The starting design is a helical minibinder of 71 residues that lays its first and third helices against the target, glycosyltransferase 1 domain containing 1 from Boreoeutheria.

Target sequence: MRLLFLAVLRPHTGNAVTAQRVRDHLEAEGHVCLLKDASDFAGPADVAHLIRVEAVQAALALHLCRAGQLLQGHGIPFGVIFGGTDLNEDVHQGDKHLVMGKVLEEARFAVAFTESMRAAAGLQWPQAKGKIYVQGQEKTVWWMLPGIPEHR

Starting design: DEEEDRRFFREFARAYNETAAIKDPEKRREAYRAIAEMLERVAENSSDPMRKMFARVQARIVRELERRVGQ

The predicted pose of the binder on its target:
Amino acid sequence: MRLLFLAVLRPHTGNAVTAQRVRDHLEAEGHVCLLKDASDFAGPADVAHLIRVEAVQAALALHLCRAGQLLQGHGIPFGVIFGGTDLNEDVHQGDKHLVMGKVLEEARFAVAFTESMRAAAGLQWPQAKGKIYVQGQEKTVWWMLPGIPEHR
Amino acid sequence: DEEEDRRFFREFARAYNETAAIKDPEKRREAYRAIAEMLERVAENSSDPMRKMFARVQARIVRELERRVGQ
Repeated sequence: MRLLFLAVLRPHTGNAVTAQRVRDHLEAEGHVCLLKDASDFAGPADVAHLIRVEAVQAALALHLCRAGQLLQGHGIPFGVIFGGTDLNEDVHQGDKHLVMGKVLEEARFAVAFTESMRAAAGLQWPQAKGKIYVQGQEKTVWWMLPGIPEHR
Repeated sequence: DEEEDRRFFREFARAYNETAAIKDPEKRREAYRAIAEMLERVAENSSDPMRKMFARVQARIVRELERRVGQ
């Protein structure tokens, strides 16, 4: 499957590392995963162009506001991963809160790294809580998945 | 379709979250095994490519969690 993965890819950040490991896992499963910096896109039209030219079939976003909103309305299925600052900062801005709610409504699933994050998101968007699951309590599981060669 | 898809992701999310909270290692291992088996059936039988892809990816993760219970 050809996947688009949008994330804010600031070097040496936890989210950039997480995005790279998720991409690597998907590629080890035989998928093409196009990992792109969400900050490189001015808006949805630029994403629509990439989806067409690369024949993207499904997508992922890390950070609901900065990446997830770019995936809306393209007619492809997508999932989202909470980035942290979406829940800690953006949720307090009324327009961004509404945008994230709409992103969660359209997304097929949502991933939180901790139960505290899932609980916080569930308070903000109660209708979306049922599609949020917690993954990352076993952080080493993502890094040790089968099909990815160990370092020699 | 969309309704079946929403039901699958919500059922997975509920089961996965509940299993992570089980304190008894043997019961948690059994619950992870049950989730992995369900995901493997979805991966084999679903016609939706994203649901198949998600199920295959998560089944391998859940199988690893099953093996690591109590370690």

The binder's F9, F12, Y16, M50 and F54 cover a surface around the target's F109 and Y133. Binder residues N17 and Q58 add hydrogen bonds, while D5 and D48 form salt bridges with the target's R108. All structures and effects here are predicted, with no measured binding behind them. Each trial makes replacements in the binder and is compared with the baseline, the best design so far.

## Trial 1

Should we expect F9I+R10N to leave binding intact, or change it? The prediction is a change for the worse. I9 keeps the target's F109 but trades R108 for K131. N10 still touches the target's G130, but loses arginine's packing on K131 and hydrogen bond to the Q127 backbone. Either smaller side chain could be responsible.

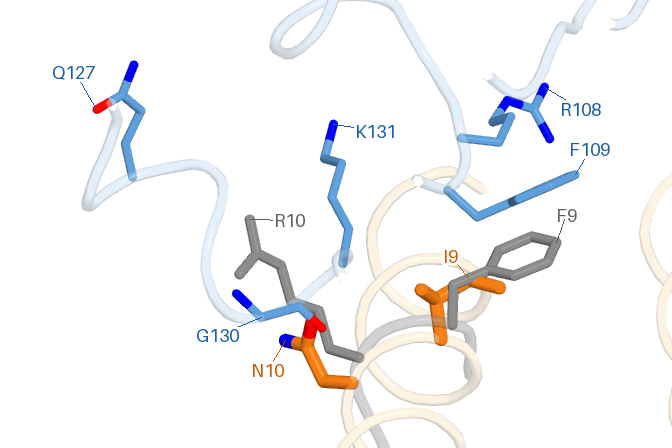
F9I+R10N near the target's R108, F109, Q127 and K131, with old side chains gray, new ones orange and target residues blue. Throughout, dashed lines are the polar contacts of just the one model drawn; the text goes by what most predictions agree on, which may be fewer bonds.

## Trial 2

Is I61W+L65K predicted to bind more strongly? No, it appears to bind more weakly. W61 keeps the target's Q135 and exchanges L145 for H25 and W142. K65 gives up nonpolar contact with the target's V141 for a salt bridge to E138. The new contacts do not explain the decline.

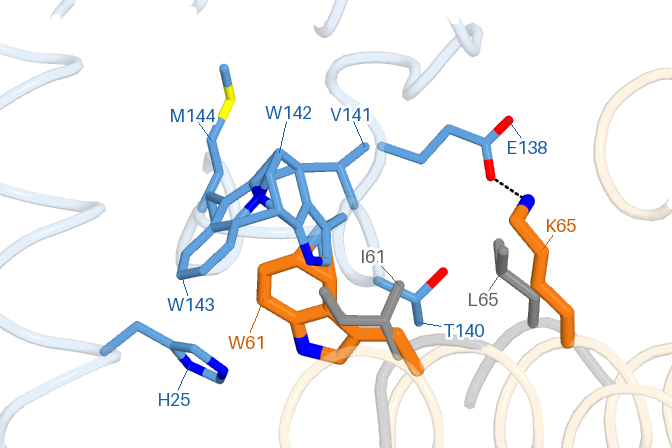
I61W+L65K near the target's H25, E138, V141 and W142.

## Trial 3

What verdict describes the predicted effect of N17H+L65V? Decline, and a steep one. No reliable bound arrangement emerges. The amide of N17 hydrogen-bonds to the target backbone at I132 and V134, a geometry histidine may not reproduce. L65V also shortens a side chain resting on the target's V141.

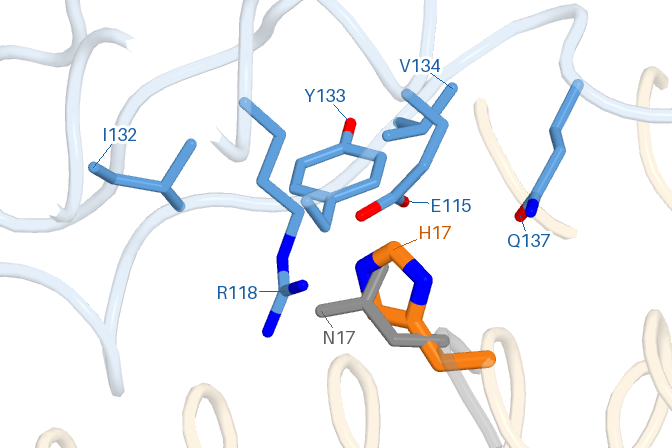
N17H near the target's R118, I132, Y133 and V134.

## Trial 4

Would M50R+L65V be a step backward? Yes, predicted binding worsens greatly, and the binder's position becomes uncertain. M50 nestles among the target's A58, P77, F78 and F109, a nonpolar pocket likely to resist a charge. L65V is present again, so its share is unknown.

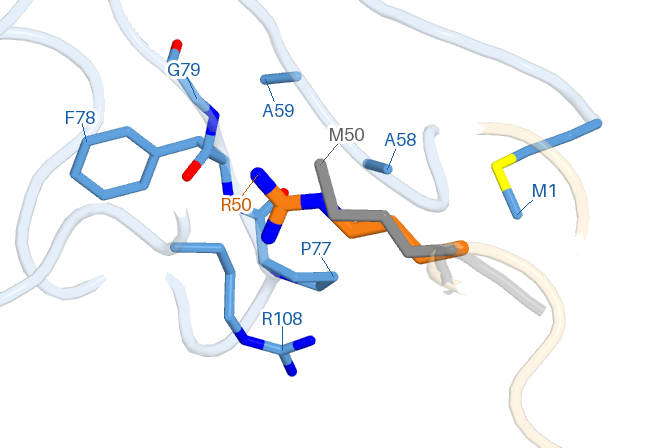
M50R laid onto the earlier pose, near the target's A58, P77 and F78.

## Trial 5

Does F9Q+E64V compromise binding relative to the baseline? Yes, severely in the prediction, which yields no trustworthy complex. E64 has no lasting target contact, so suspicion falls on removing the F9 ring from the target's R108 and F109.

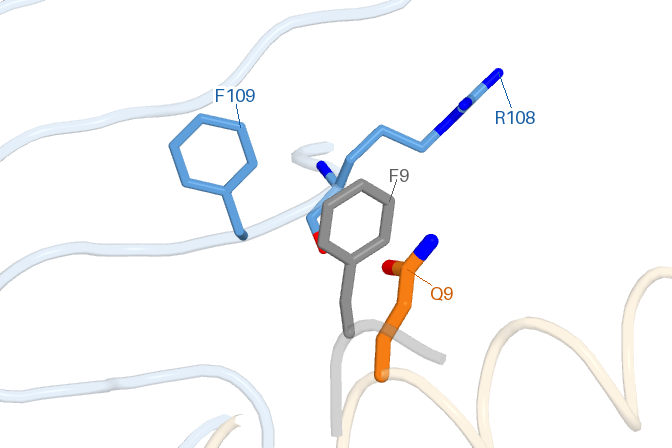
F9Q laid onto the earlier pose, near the target's R108 and F109.

## Trial 6

How would M50S+R68D change engagement with the target? It is predicted to weaken it sharply, leaving the placement unresolved. Small, polar serine probably cannot fill methionine's pocket. Aspartate reverses the charge and shortens the side chain that lay against the target's M144.

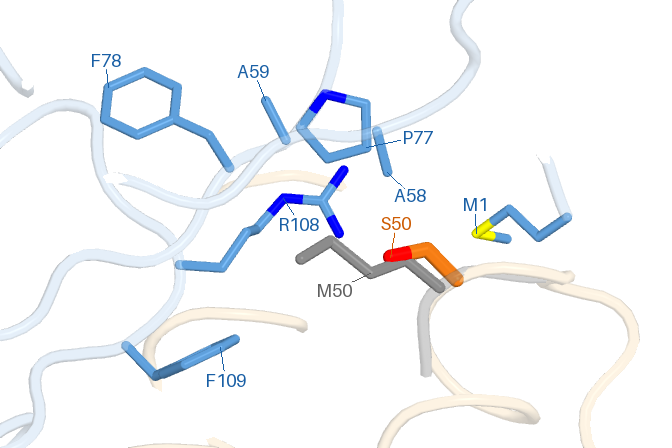
M50S laid onto the earlier pose, near the target's A58, P77, F78 and F109.

## Trial 7

Should we expect F9Q+I61L to preserve binding, or alter it? It alters it, much for the worse, and the model finds no convincing fit. Leucine is a mild substitute for I61, which touches the target's Q135 and L145. Since F9Q has now fared badly with different partners, the missing ring is the likelier cause.

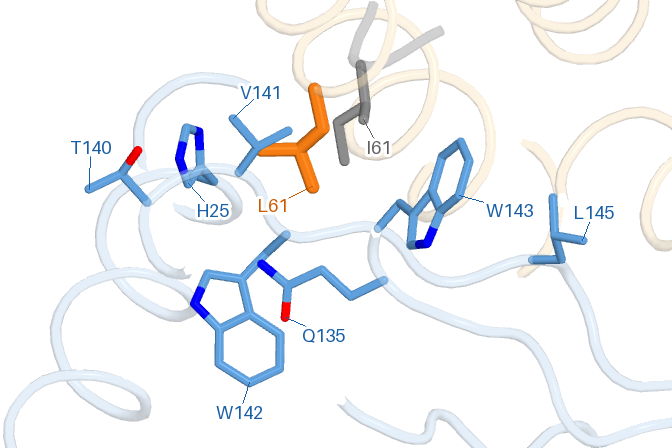
I61L near the target's Q135, V141 and L145.

## Trial 8

Is N17L+M50I predicted to bind more tightly? No, it appears far weaker, with no dependable binding mode. Leucine lacks the amide that N17 offers the target backbone. Isoleucine is nonpolar, but its branched shape may not reach where methionine does.

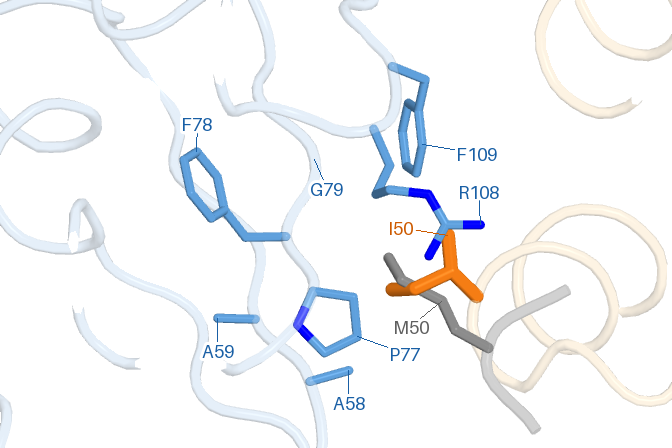
M50I near the target's A58, P77, F78 and F109.

## Trial 9

What is the predicted consequence of F9M+M50Q? Deterioration, on a large scale. The binder has no well-defined position. Methionine takes the aromatic ring from position 9, while glutamine brings a polar amide to position 50. Side chains of roughly the same size seem insufficient around the target's F109.

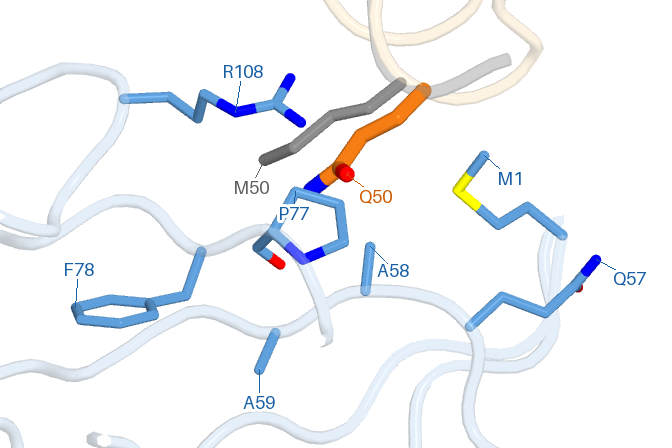
M50Q laid onto the earlier pose, near the target's A58, P77 and F78.

## Trial 10

Would F9Y+I61V set this binder back? No, it is a predicted step forward. Y9 keeps an aromatic ring against the target's R108 and F109 and adds a hydroxyl. The smaller V61 touches the target's V141 in place of Q135 and L145. The contacts do not reveal which replacement helps, and both enter the baseline.

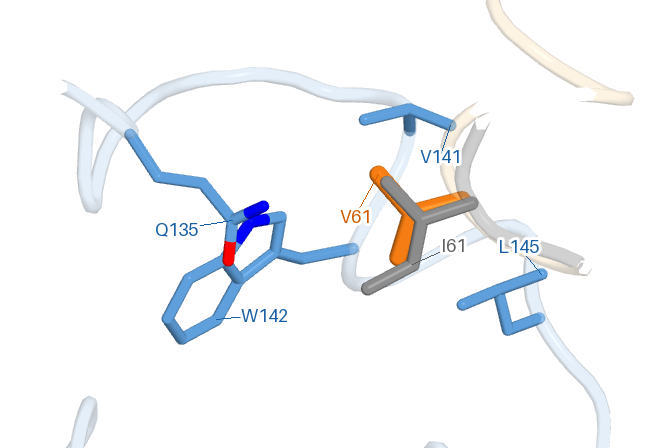
I61V near the target's Q135, V141 and L145.

## Trial 11

Does D5W+F12N compromise binding? Yes, heavily, according to the prediction. W5 loses aspartate's salt bridge to the target's R108 and finds no stable partner. N12 still touches the target's Y133 and hydrogen-bonds to it, but offers no ring. The binder shifts, taking its Y9 off the target's R108 and F109, so the damage may spread beyond the replaced positions.

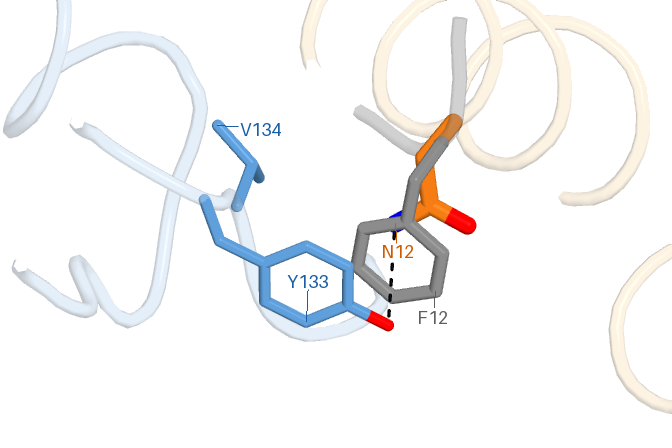
F12N near the target's Y133 and V134, with the old binder laid onto the new pose.

## Trial 12

How would F12Y+F54A affect engagement? It greatly weakens predicted engagement, and no credible pose remains. Tyrosine retains a ring at position 12, whereas alanine removes the one spanning the target's F109 and Y133. A resulting cavity is a plausible explanation.

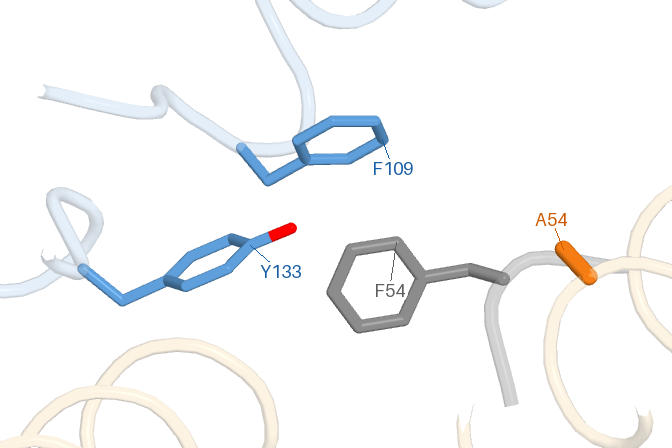
F54A laid onto the earlier pose, near the target's F109 and Y133.

## Trial 13

Should we expect M50F+L65N to leave binding as it is, or change it? The prediction is a change for the better. F50 keeps methionine's contacts with the target's A58, P77, F78 and F109, and also reaches M1 and R108. Position 65 only grazes the target, at V141 before and K139 now. Fuller packing of the pocket is therefore the likelier source of the gain, though it is not tested alone. Both replacements join the baseline.

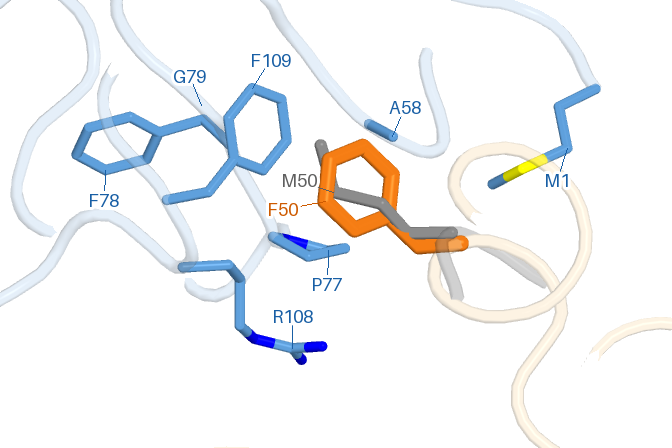
M50F near the target's M1, A58, P77, F78, R108 and F109.

## Trial 14

Is F12Y+V61F predicted to bind more strongly? No, it appears weaker. Y12 rests on the target's Y133 just as phenylalanine does. V61 only brushes the target's Q135 and T140, while F61 extends to H25. W61 also reached H25 in a weaker design, suggesting that bulk is unhelpful here, although the new hydroxyl at position 12 could contribute.

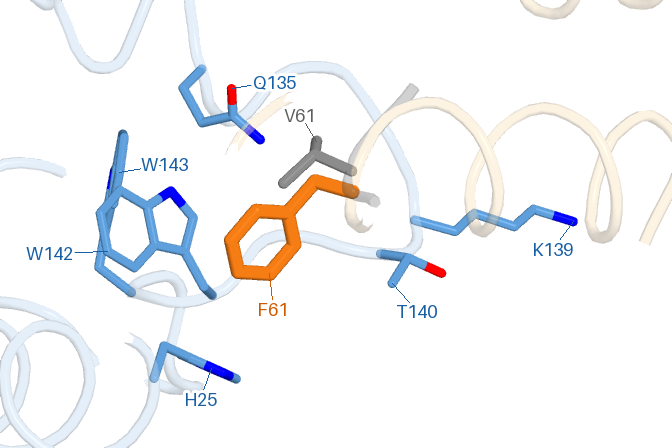
V61F near the target's H25, Q135 and T140.

## Trial 15

Which word sums up the predicted effect of A13T+F54W? Decline. T13 leaves alanine's place against the target's K131 and Y133 and hydrogen-bonds to the V134 backbone. W54 keeps the target's F109, reaches its L60 and hydrogen-bonds to its Y133. However, the binder moves, and its N17 loses the target's R118. The larger side chains may disturb an already close fit.

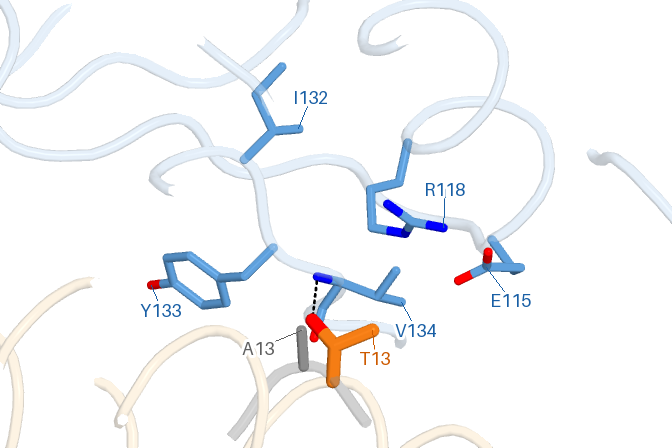
A13T near the target's R118, Y133 and V134, with the old binder laid onto the new pose.

## Trial 16

Would A13T+N17L be a step backward? Yes, predicted binding falls a long way. T13 again bonds to the target's V134 backbone. L17 touches the target's E115 but loses asparagine's backbone hydrogen bonds and its packing on R118 and Y133. The binder shifts, pulling its D5 and Y9 off the target's R108. The loss is larger than with A13T+F54W, consistent with N17 being an anchor.

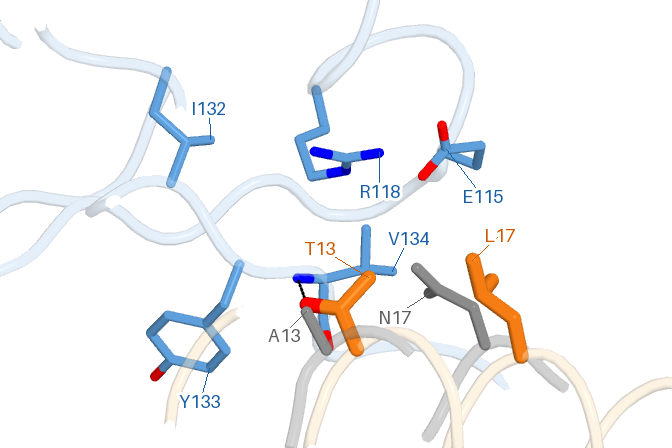
A13T+N17L near the target's E115, R118, I132 and V134, with the old binder laid onto the new pose.

## Trial 17

Does E2R+R6E compromise binding relative to the baseline? No, it is predicted to roughly match it. Neither position holds a persistent target contact before or after, and the swap preserves net charge, which may explain the tolerance. The binder's R60 regains packing on the target's E29, but the baseline stays unchanged.

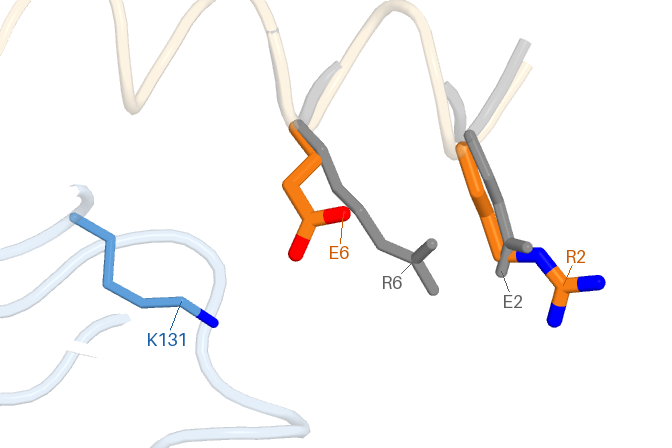
E2R+R6E with the target's K131.

## What the target wants

The best design comes from trial 13 and carries F9Y+M50F+I61V+L65N. It is predicted to bind far better than the start, with a confidently modelled interface.

Final design: DEEEDRRFYREFARAYNETAAIKDPEKRREAYRAIAEMLERVAENSSDPFRKMFARVQARVVRENERRVGQ

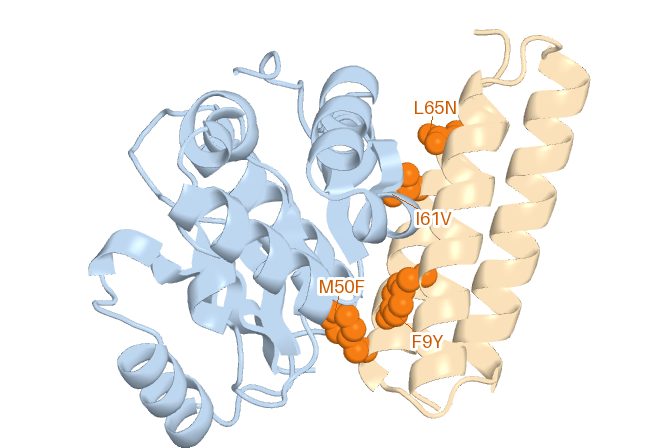
The final complex, with the target pale blue, the binder pale orange and side chains that differ from the start as orange spheres.

Because replacements came in pairs, preferences at single positions are inferences. The predictions favor an aromatic core in the binder: tyrosine or phenylalanine at 9 against the target's R108 and F109, phenylalanine at 50 in the pocket by P77 and F78, and phenylalanine at 12 and 54 against Y133.

Around that core, they favor a small alanine at 13, asparagine at 17 to bond with the target backbone, and aspartate at 5 to pair with the target's R108. The best design also retains the binder's R10, Y16, D48, Q58 and R60 at the interface. Binder positions 61 and 65 lie at the edge, where valine and asparagine suffice, and positions 2 and 6 tolerate a charge swap.

The predictions argue against removing the ring at binder position 9, 12 or 54, placing a polar, charged or branched side chain at 50, replacing N17, or adding bulk at 13, 54 or 61. A new hydrogen bond or salt bridge does not by itself assure better predicted binding, especially when it moves the binder off its existing contacts.